# Side-chain swaps in a nanobody against OsmC

The target was the osmotically inducible protein OsmC from Desulfovibrio.

Target sequence: MDNSVLNVTFDGGMRISATIRGFGVHTDQKPEQGGENSAPTPFELFFASLATCAGVFAKRFCDRKGISAEGLSIAVECEFDPDPKKYRAQKITTVITLPPGFPQEYETALVRTVEGCPVKKQVMEPPQFETRLVR

Starting nanobody, numbered sequentially: QVQLAETGGGLVQPGGARTLSCAASESIENFFDIGWYRQAPGKPRELVAEIIVGSAPIYGDSLKGRFTISRDNAANTVNLQMNNLAPEDTALYYCNAYYWNPYDDAEYWGQGTQVTVSS

Folding the sequences together gives this model.
């Protein structure tokens, strides 16, 4: 993957957007956090990236093995730290629901494939973070 | 530019055994899957056995119990032990590997090695 720049726009209120390869990504906040609930929060997009990456890898697996992905579903469940001041996920579970007739011999391979998604790997091996100012 | 080279084919008597070997030009640990397919004349290509990263080997339905796939990371080969061979096992046996990363994927085939079971 190339080094990338994502530019942020302030759209009014608590709405914040980014453009990625010409695609718009939009965020907002819930009313209790000063938003209008017009889009997912940035933190919810973090979970969405995990969920969609799991979906991509499940789909690629099925395509590679000639298995229909029809009826296959993926959900990402999150258990948060009970201390509200910490505002962090303690456990993130990817739940794969298999359609009827999914070949039993491929079940473990599907799980391992989804577990290997690069977004999840990035969380398991966090990058260095740096913030700098430019005048 | 992965290259796969099959060896071990040839003529075998009914009830006999044979081991096929697939040597890869890259580490076999880098592939999402690697395994063996076969094609008899006039028949569609079918899965014989495969190894998928992180899981137990998978075998074609008609071949269960007679064939065993294994990998040798030190020799960088994937081997197919075939037992109790019958004339219906006569086919061209191909090594196949699939490279998979977040940015790209690619499939590779060997040229095949012929196994002929005499009747």
């Amino acid at each position: 993957m190339d080094n990338s720049v994502l530019n942020v726009t302030f759209d009014g209120g608590m709405r914040i957007s980014a453009t990625i390869r010409g695609f718009g990504v939009h965020t907002d906040q819930k009313p209790e956090q000063g938003g209008e609930n017009s889009a997912p929060t940035p933190f919810e997009l973090f979970f969405a990236s995990l969920a969609t990456c799991a979906g991509v890898f499940a789909k690629r697996f099925c395509d590679r093995k000639g298995i229909s992905a029809e009826g296959l579903s993926i959900a990402v469940e999150c258990e948060f730290d009970p201390d509200p001041k910490k505002y962090r996920a303690q456990k993130i579970t990817t739940v794969i629901t298999l359609p009827p007739g999914f070949p039993q011999e491929y079940e473990t391979a599907l799980v391992r494939t989804v577990e290997g998604c690069p977004v999840k790997k990035q969380v398991m091996e966090p990058p260095q973070f740096e913030t700098r100012l430019v005048r | 530019q992965v290259q796969l080279a099959e060896t071990g084919g040839g003529l075998v008597q009914p009830g006999g055994a044979r081991t096929l070997s697939c040597a890869a030009s890259e580490s076999i640990e880098n592939f999402f899957d690697i395994g063996w397919y076969r094609q008899a004349p006039g028949k569609p290509r079918e899965l014989v056995a495969e190894i998928i990263v992180g899981s137990a080997p998978i075998y074609g339905d008609s071949l269960k119990g007679r064939f065993t796939i294994s990998r040798d990371n030190a020799a960088n080969t994937v081997n197919l032990q075939m037992n109790n061979l019958a004339p219906e096992d006569t086919a061209l046996y191909y090594c196949n590997a699939y490279y998979w990363n977040p940015y790209d994927d690619a499939e590779y085939w060997g040229q095949g090695t012929q196994v002929t079971v005499s009747s």

All structures and binding effects described here were computed, not measured.

## Gly54 to Glu, Pro102 to Met

In the nanobody, CDR2 Gly54 made a backbone hydrogen bond to target Arg112, and CDR3 Pro102 rested against target Pro118. With both swapped, predicted binding was essentially unchanged, and the starting design remained the parent sequence. Glu54 found no lasting partner, while Met102 reached target Met1 and Pro118, and binder Val53 settled against Arg112. The gains may have offset the lost bond.

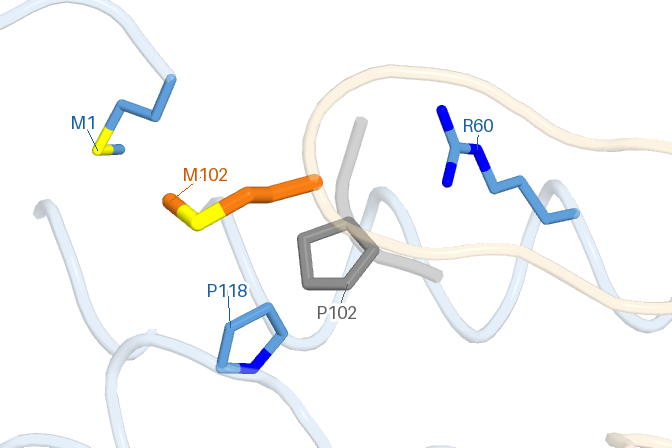
Pro102 to Met near target Met1, Arg60 and Pro118, with the old side chain gray, the new one orange and target residues blue. Here and below, any dashes link polar atoms that lie close in one sampled model; the text goes by what most predictions agree on, which may be fewer bonds.

## Phe32 to Arg, Asp33 to Arg, Gly54 to Tyr

In CDR1, Phe32 lay against target Phe61, Arg64 and Thr113, and Asp33 formed salt bridges with target Arg64 and Lys65. Binder Gly54 hydrogen-bonded to Arg112. The mutant underperformed badly in silico and could not be placed reliably. Adding arginines beside a positively charged patch probably replaced attraction with repulsion.

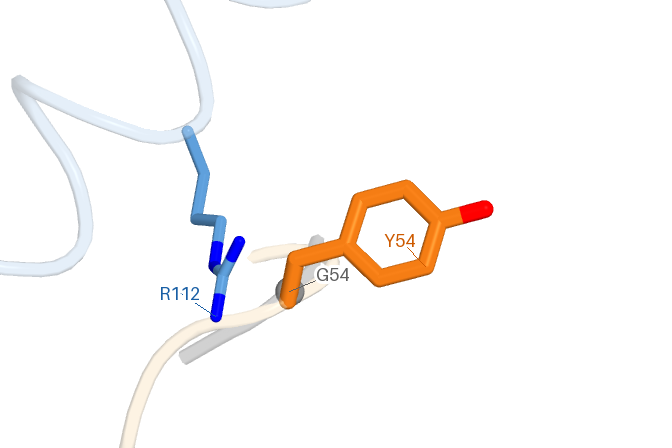
Gly54 to Tyr, overlaid on the earlier pose beside target Arg112.

## Val53 to Ala, Ser55 to Thr, Ala56 to Val

In CDR2, Val53 grazed target Arg112, Ser55 sat against target Ala109, and Ala56 had no consistent partner. Predicted binding was greatly improved, and this mutant became the parent sequence.

Ala53 now nestled against Arg112, Thr55 brushed it, and binder Val56 covered target Thr108, Ala109 and Arg112. Elsewhere, binder Phe32 gained target Phe57 and Arg60, and binder Trp100 traded target Thr113 for the target's own Val56. Hydrogen bonds from binder Glu50 to target Tyr106 and binder Asn101 to target Arg60 disappeared. A closer nonpolar fit along the helix likely outweighed those losses, though no swap could be credited alone.

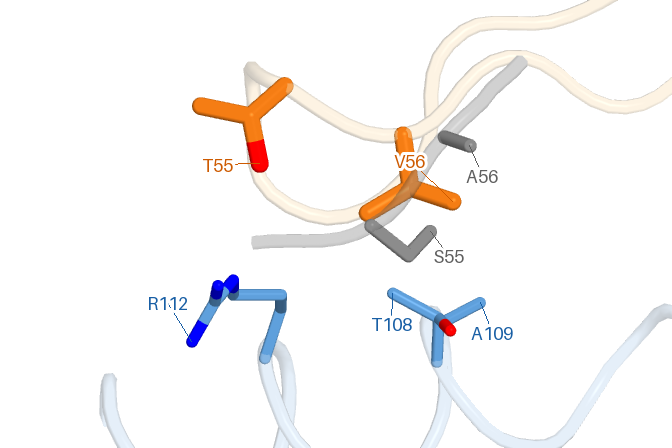
Ala56 to Val and Ser55 to Thr near target Thr108, Ala109 and Arg112, with the old binder overlaid on the new pose.

## Ala53 to Leu, Val56 to Gln, Tyr98 to Gln

Binder Ala53 and Val56 lined the helix around target Arg112, while CDR3 Tyr98 leaned on target Arg64. These swaps were expected to hurt severely, and no dependable pose emerged. Leucine may have crowded the helix, while the glutamines gave up nonpolar surface.

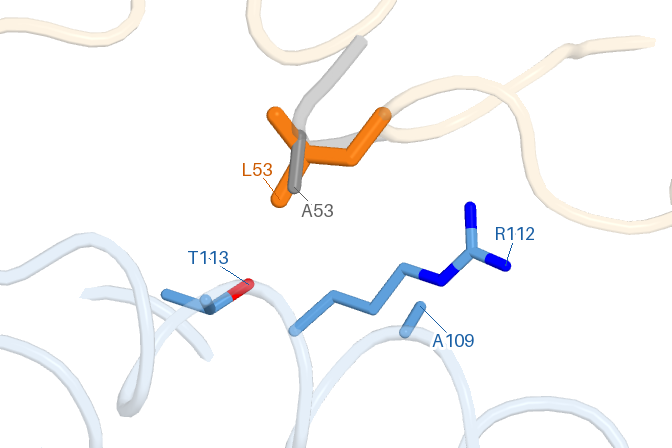
Ala53 to Leu beside target Ala109, Arg112 and Thr113.

## Asp33 to Glu, Tyr103 to Trp, Asp105 to Arg

Binder Asp33 paired with target Arg64 and Lys65. In CDR3, Tyr103 contacted target Met1 and Asp105 skimmed target Arg60. Predicted binding was sharply reduced. Glu33 and Trp103 kept the old partners, but Arg105 brought a positive charge near Arg60, and binder Phe32 lost target Phe57, Arg60 and Arg64. Repulsion and loosened aromatic packing were both plausible causes.

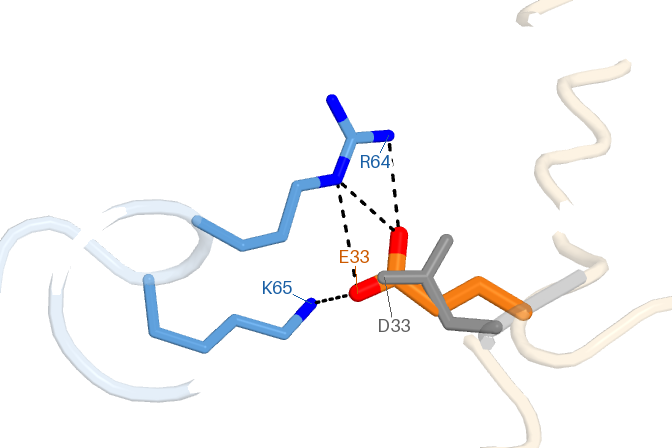
Asp33 to Glu with target Arg64 and Lys65.

## Phe32 to Ser, Glu50 to Gly, Val56 to Thr

Binder Phe32 sat among target Phe57, Arg60, Phe61, Arg64 and Thr113. In CDR2, Glu50 formed a salt bridge with target Lys65, and Val56 covered the area around target Ala109. In silico, the mutant fell far short of the parent sequence. Its placement was uncertain, perhaps because a ring, a charge pair and some nonpolar surface were removed together.

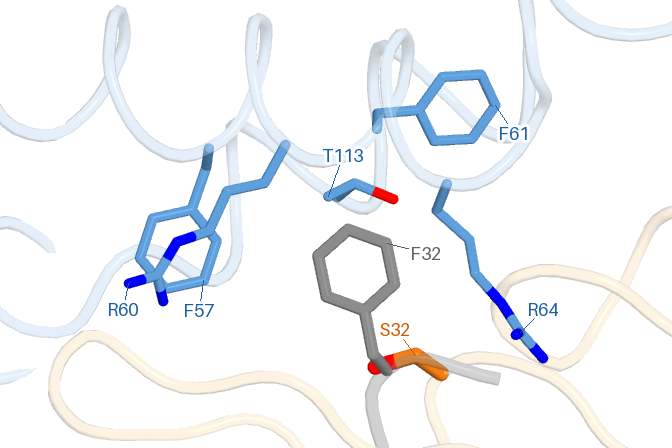
Phe32 to Ser among target Phe57, Arg60, Phe61, Arg64 and Thr113.

## Tyr103 to Glu, Asp104 to Ile

In CDR3, Tyr103 touched target Met1, and Asp104 had no stable contact. The mutant outperformed the parent sequence in silico and replaced it. Glu103 still touched Met1 and Ile104 remained unengaged, so the contacts at these positions did not explain the gain.

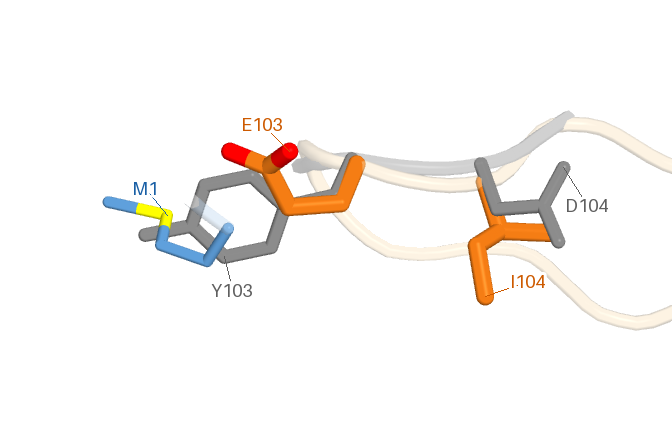
Tyr103 to Glu and Asp104 to Ile near target Met1.

## Phe32 to Tyr, Glu50 to Tyr

Binder Phe32 occupied the site beside target Phe57 and Phe61, and binder Glu50 paired with target Lys65. The two tyrosines greatly reduced predicted binding and left no trustworthy pose. The site may have lacked room for a hydroxyl at position 32, and Tyr50 could not supply a negative charge.

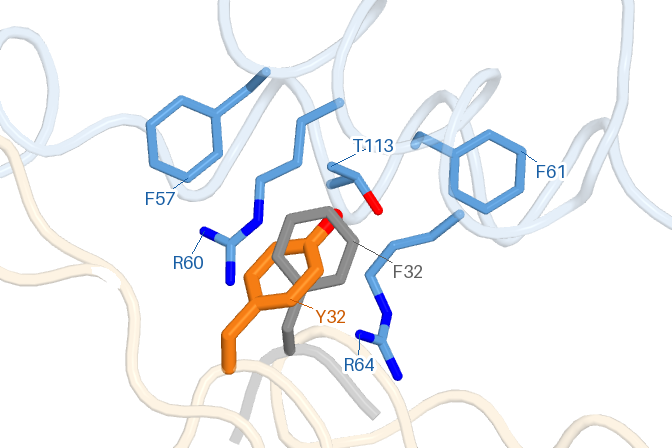
Phe32 to Tyr among target Phe57, Arg60, Phe61, Arg64 and Thr113.

## Phe32 to Asn, Asp105 to Glu

Binder Phe32 spanned the helices carrying target Phe61 and Thr113, whereas binder Asp105 now had no regular partner. This pair of swaps was expected to hurt. Asn32 made no lasting contact, and binder Asn96 lost its hydrogen bond to target Arg64. A new salt bridge from binder Glu105 to target Arg60 apparently could not make up for the missing ring.

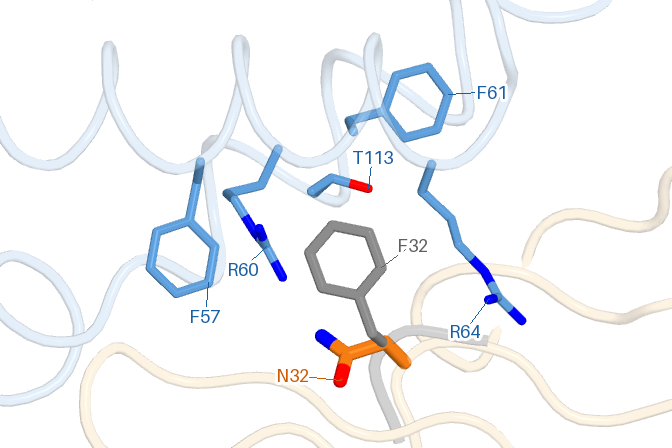
Phe32 to Asn among target Phe57, Arg60, Phe61, Arg64 and Thr113.

## Ile52 to Gln, Ala53 to Phe, Thr55 to Asp

CDR2 Ile52 fitted among target Phe61, Lys65, Tyr106 and Ala109. Binder Ala53 and, more faintly, Thr55 touched target Arg112. The mutant underperformed by a wide margin in silico. Its pose shifted: Gln52 kept only Phe61 and Ala109, Phe53 met target Thr113, and Asp55 disengaged. Polarity at position 52 and bulk at 53 may have unseated the loop.

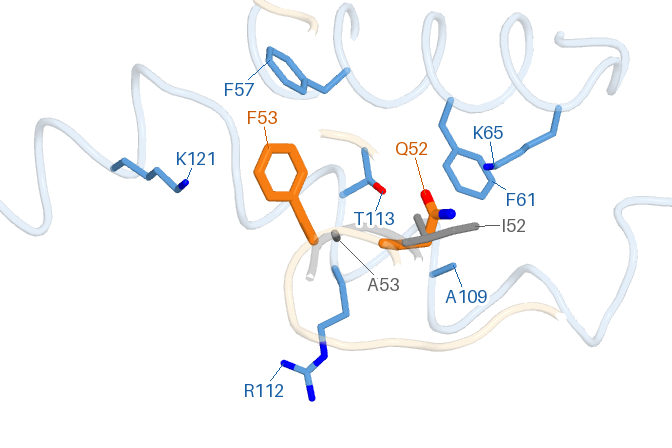
Ile52 to Gln and Ala53 to Phe, with target residues including Phe61, Lys65, Ala109, Arg112 and Thr113.

## Asp33 to Ser, Ile52 to Asp

Binder Asp33 bridged target Arg64 and Lys65, and binder Ile52 lay against the rings of target Phe61 and Tyr106. Swapping both strongly reduced predicted binding. Ser33 only brushed Arg64. Asp52 paired with Lys65 and kept target Ala109 but lost both rings, suggesting that a relocated charge could not replace the original bridges and hydrophobic fit.

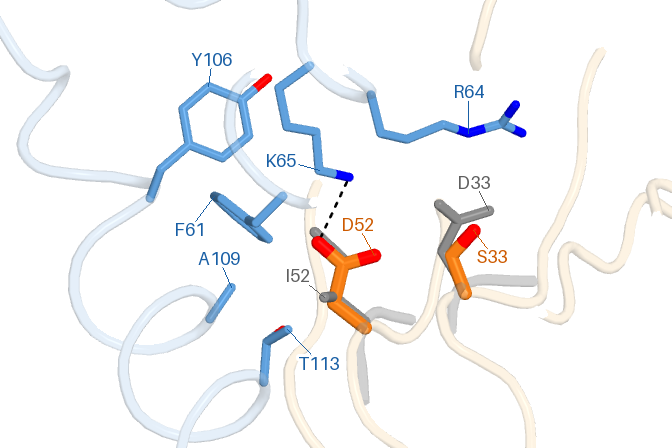
Ile52 to Asp and Asp33 to Ser near target Phe61, Arg64, Lys65, Tyr106 and Ala109.

## Phe32 to Asn, Asp33 to Glu

These CDR1 neighbors engaged the target helix from Phe57 to Lys65. The mutant underperformed the parent sequence in silico. Glu33 kept both salt bridges and binder Asp105 gained one with target Arg60, but Asn32 merely grazed Phe57. Binder Ile52 also lost target Lys65, and binder Asn96 its bond to target Arg64. Again, charge pairs seemed a poor substitute for aromatic packing.

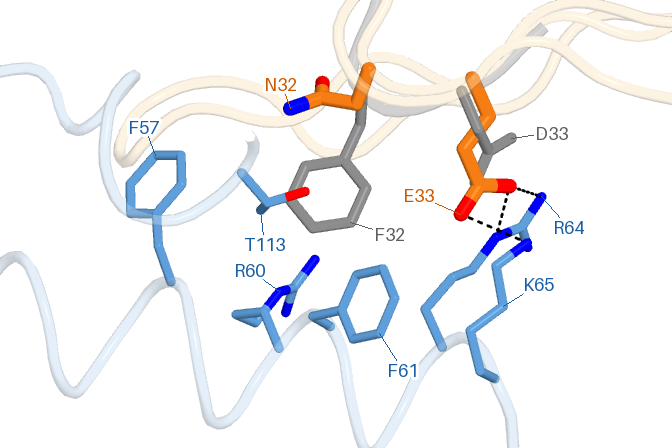
Phe32 to Asn and Asp33 to Glu near target Phe57, Arg60, Phe61, Arg64 and Lys65.

## Asp33 to Glu, Ile52 to Val

Binder Asp33 and Ile52 both contacted target Lys65, with Ile52 also reaching target Tyr106. The swaps were expected to hurt greatly. Glu33 retained its bridges and binder Asp105 paired with target Arg60, but Val52 reached neither Lys65 nor Tyr106. Binder Phe32 lost target Phe57, and the bond from binder Asn96 to target Arg64 broke. Side-chain length probably mattered here even with the chemistry conserved.

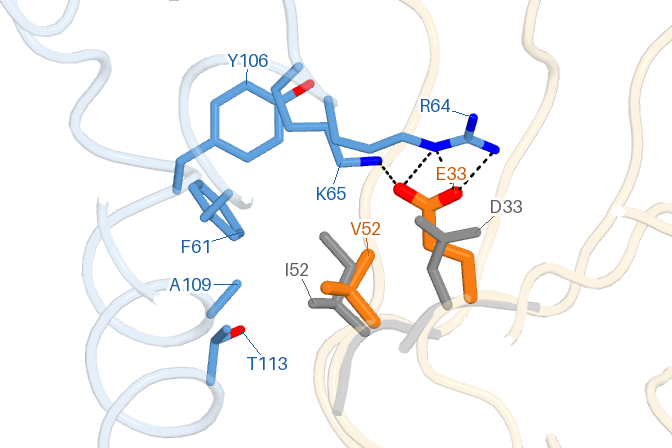
Ile52 to Val and Asp33 to Glu near target Phe61, Arg64, Lys65, Tyr106 and Ala109.

## Ala53 to Gly, Ile58 to Trp

In CDR2, Ala53 rested on target Arg112 and Ile58 on target Tyr106. Predicted binding was much reduced, with no reliable arrangement of the complex. Glycine may have loosened the loop, or tryptophan may have been too large beside Tyr106.

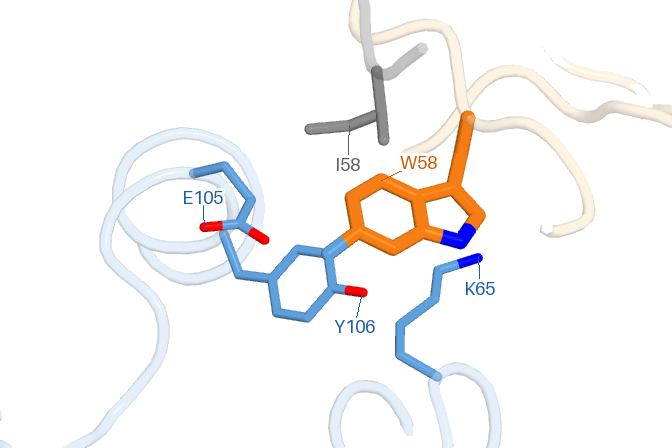
Ile58 to Trp beside target Lys65, Glu105 and Tyr106.

## Val56 to Ala, Ile58 to Leu, Tyr98 to Ser

Binder Val56 and Ile58 lined the target helix from Tyr106 to Arg112. Binder Tyr98 lay against target Arg64 and hydrogen-bonded to target Arg60. In silico, this mutant underperformed heavily and gave no convincing pose. Trimming positions 56 and 98 likely removed useful surface, while leucine's contribution stayed unclear.

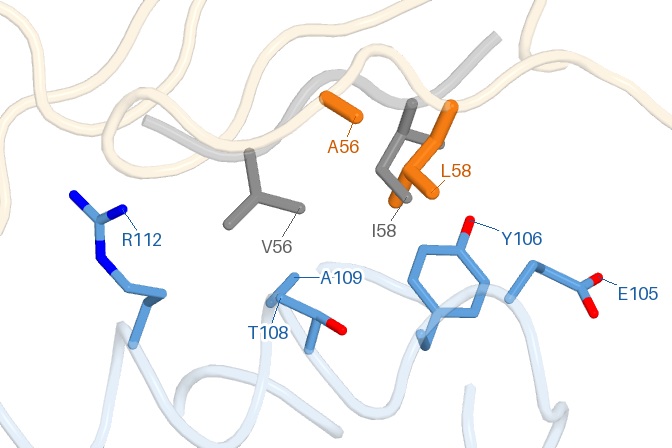
Ile58 to Leu and Val56 to Ala near target Glu105, Tyr106, Thr108, Ala109 and Arg112.

## The final sequence and what the predictions favored

The best design carried Val53 to Ala, Ser55 to Thr, Ala56 to Val, Tyr103 to Glu and Asp104 to Ile. Its predicted binding was greatly improved over the start, and its interface was modelled with confidence.

Final sequence: QVQLAETGGGLVQPGGARTLSCAASESIENFFDIGWYRQAPGKPRELVAEIIAGTVPIYGDSLKGRFTISRDNAANTVNLQMNNLAPEDTALYYCNAYYWNPEIDAEYWGQGTQVTVSS

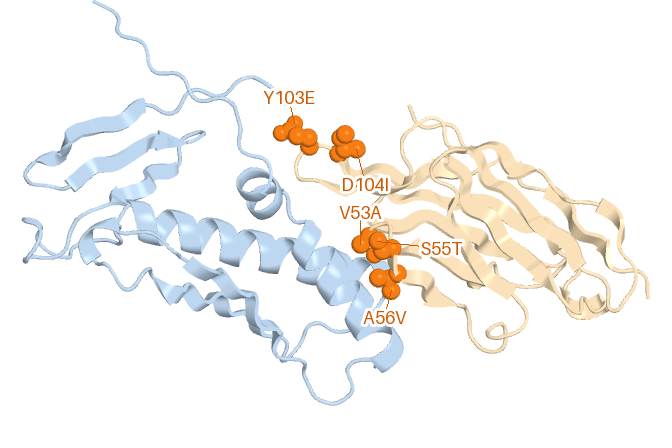
The final complex, with the target pale blue, the binder pale orange and side chains that differ from the start as orange spheres.

The predictions favored closely fitted nonpolar side chains against the target's helices. On the binder, that meant Phe32 beside target Phe57 and Phe61, Ile52 and Ile58 against target Tyr106, a small Ala53 at target Arg112, and Val56 over target Thr108 and Ala109.

They also favored acidic partners for target Arg64 and Lys65, supplied by binder Asp33, Glu50 and Glu107. Binder Asn96, Tyr98 and Trp100 added hydrogen bonds and aromatic packing around target Arg60 and Arg64, although positions 96, 100 and 107 were never varied. CDR3 positions 102 to 104 tolerated some change.

Disfavored mutants put positive charge near the target's basic patch, replaced Phe32, shortened Ile52 or made it polar, enlarged position 53, or stripped nonpolar surface from positions 56 and 98. Because the swaps came in groups, these individual preferences remained inferences, but no mutant that gained a salt bridge while losing packing at Phe32 or Ile52 was predicted to bind as well as its parent sequence.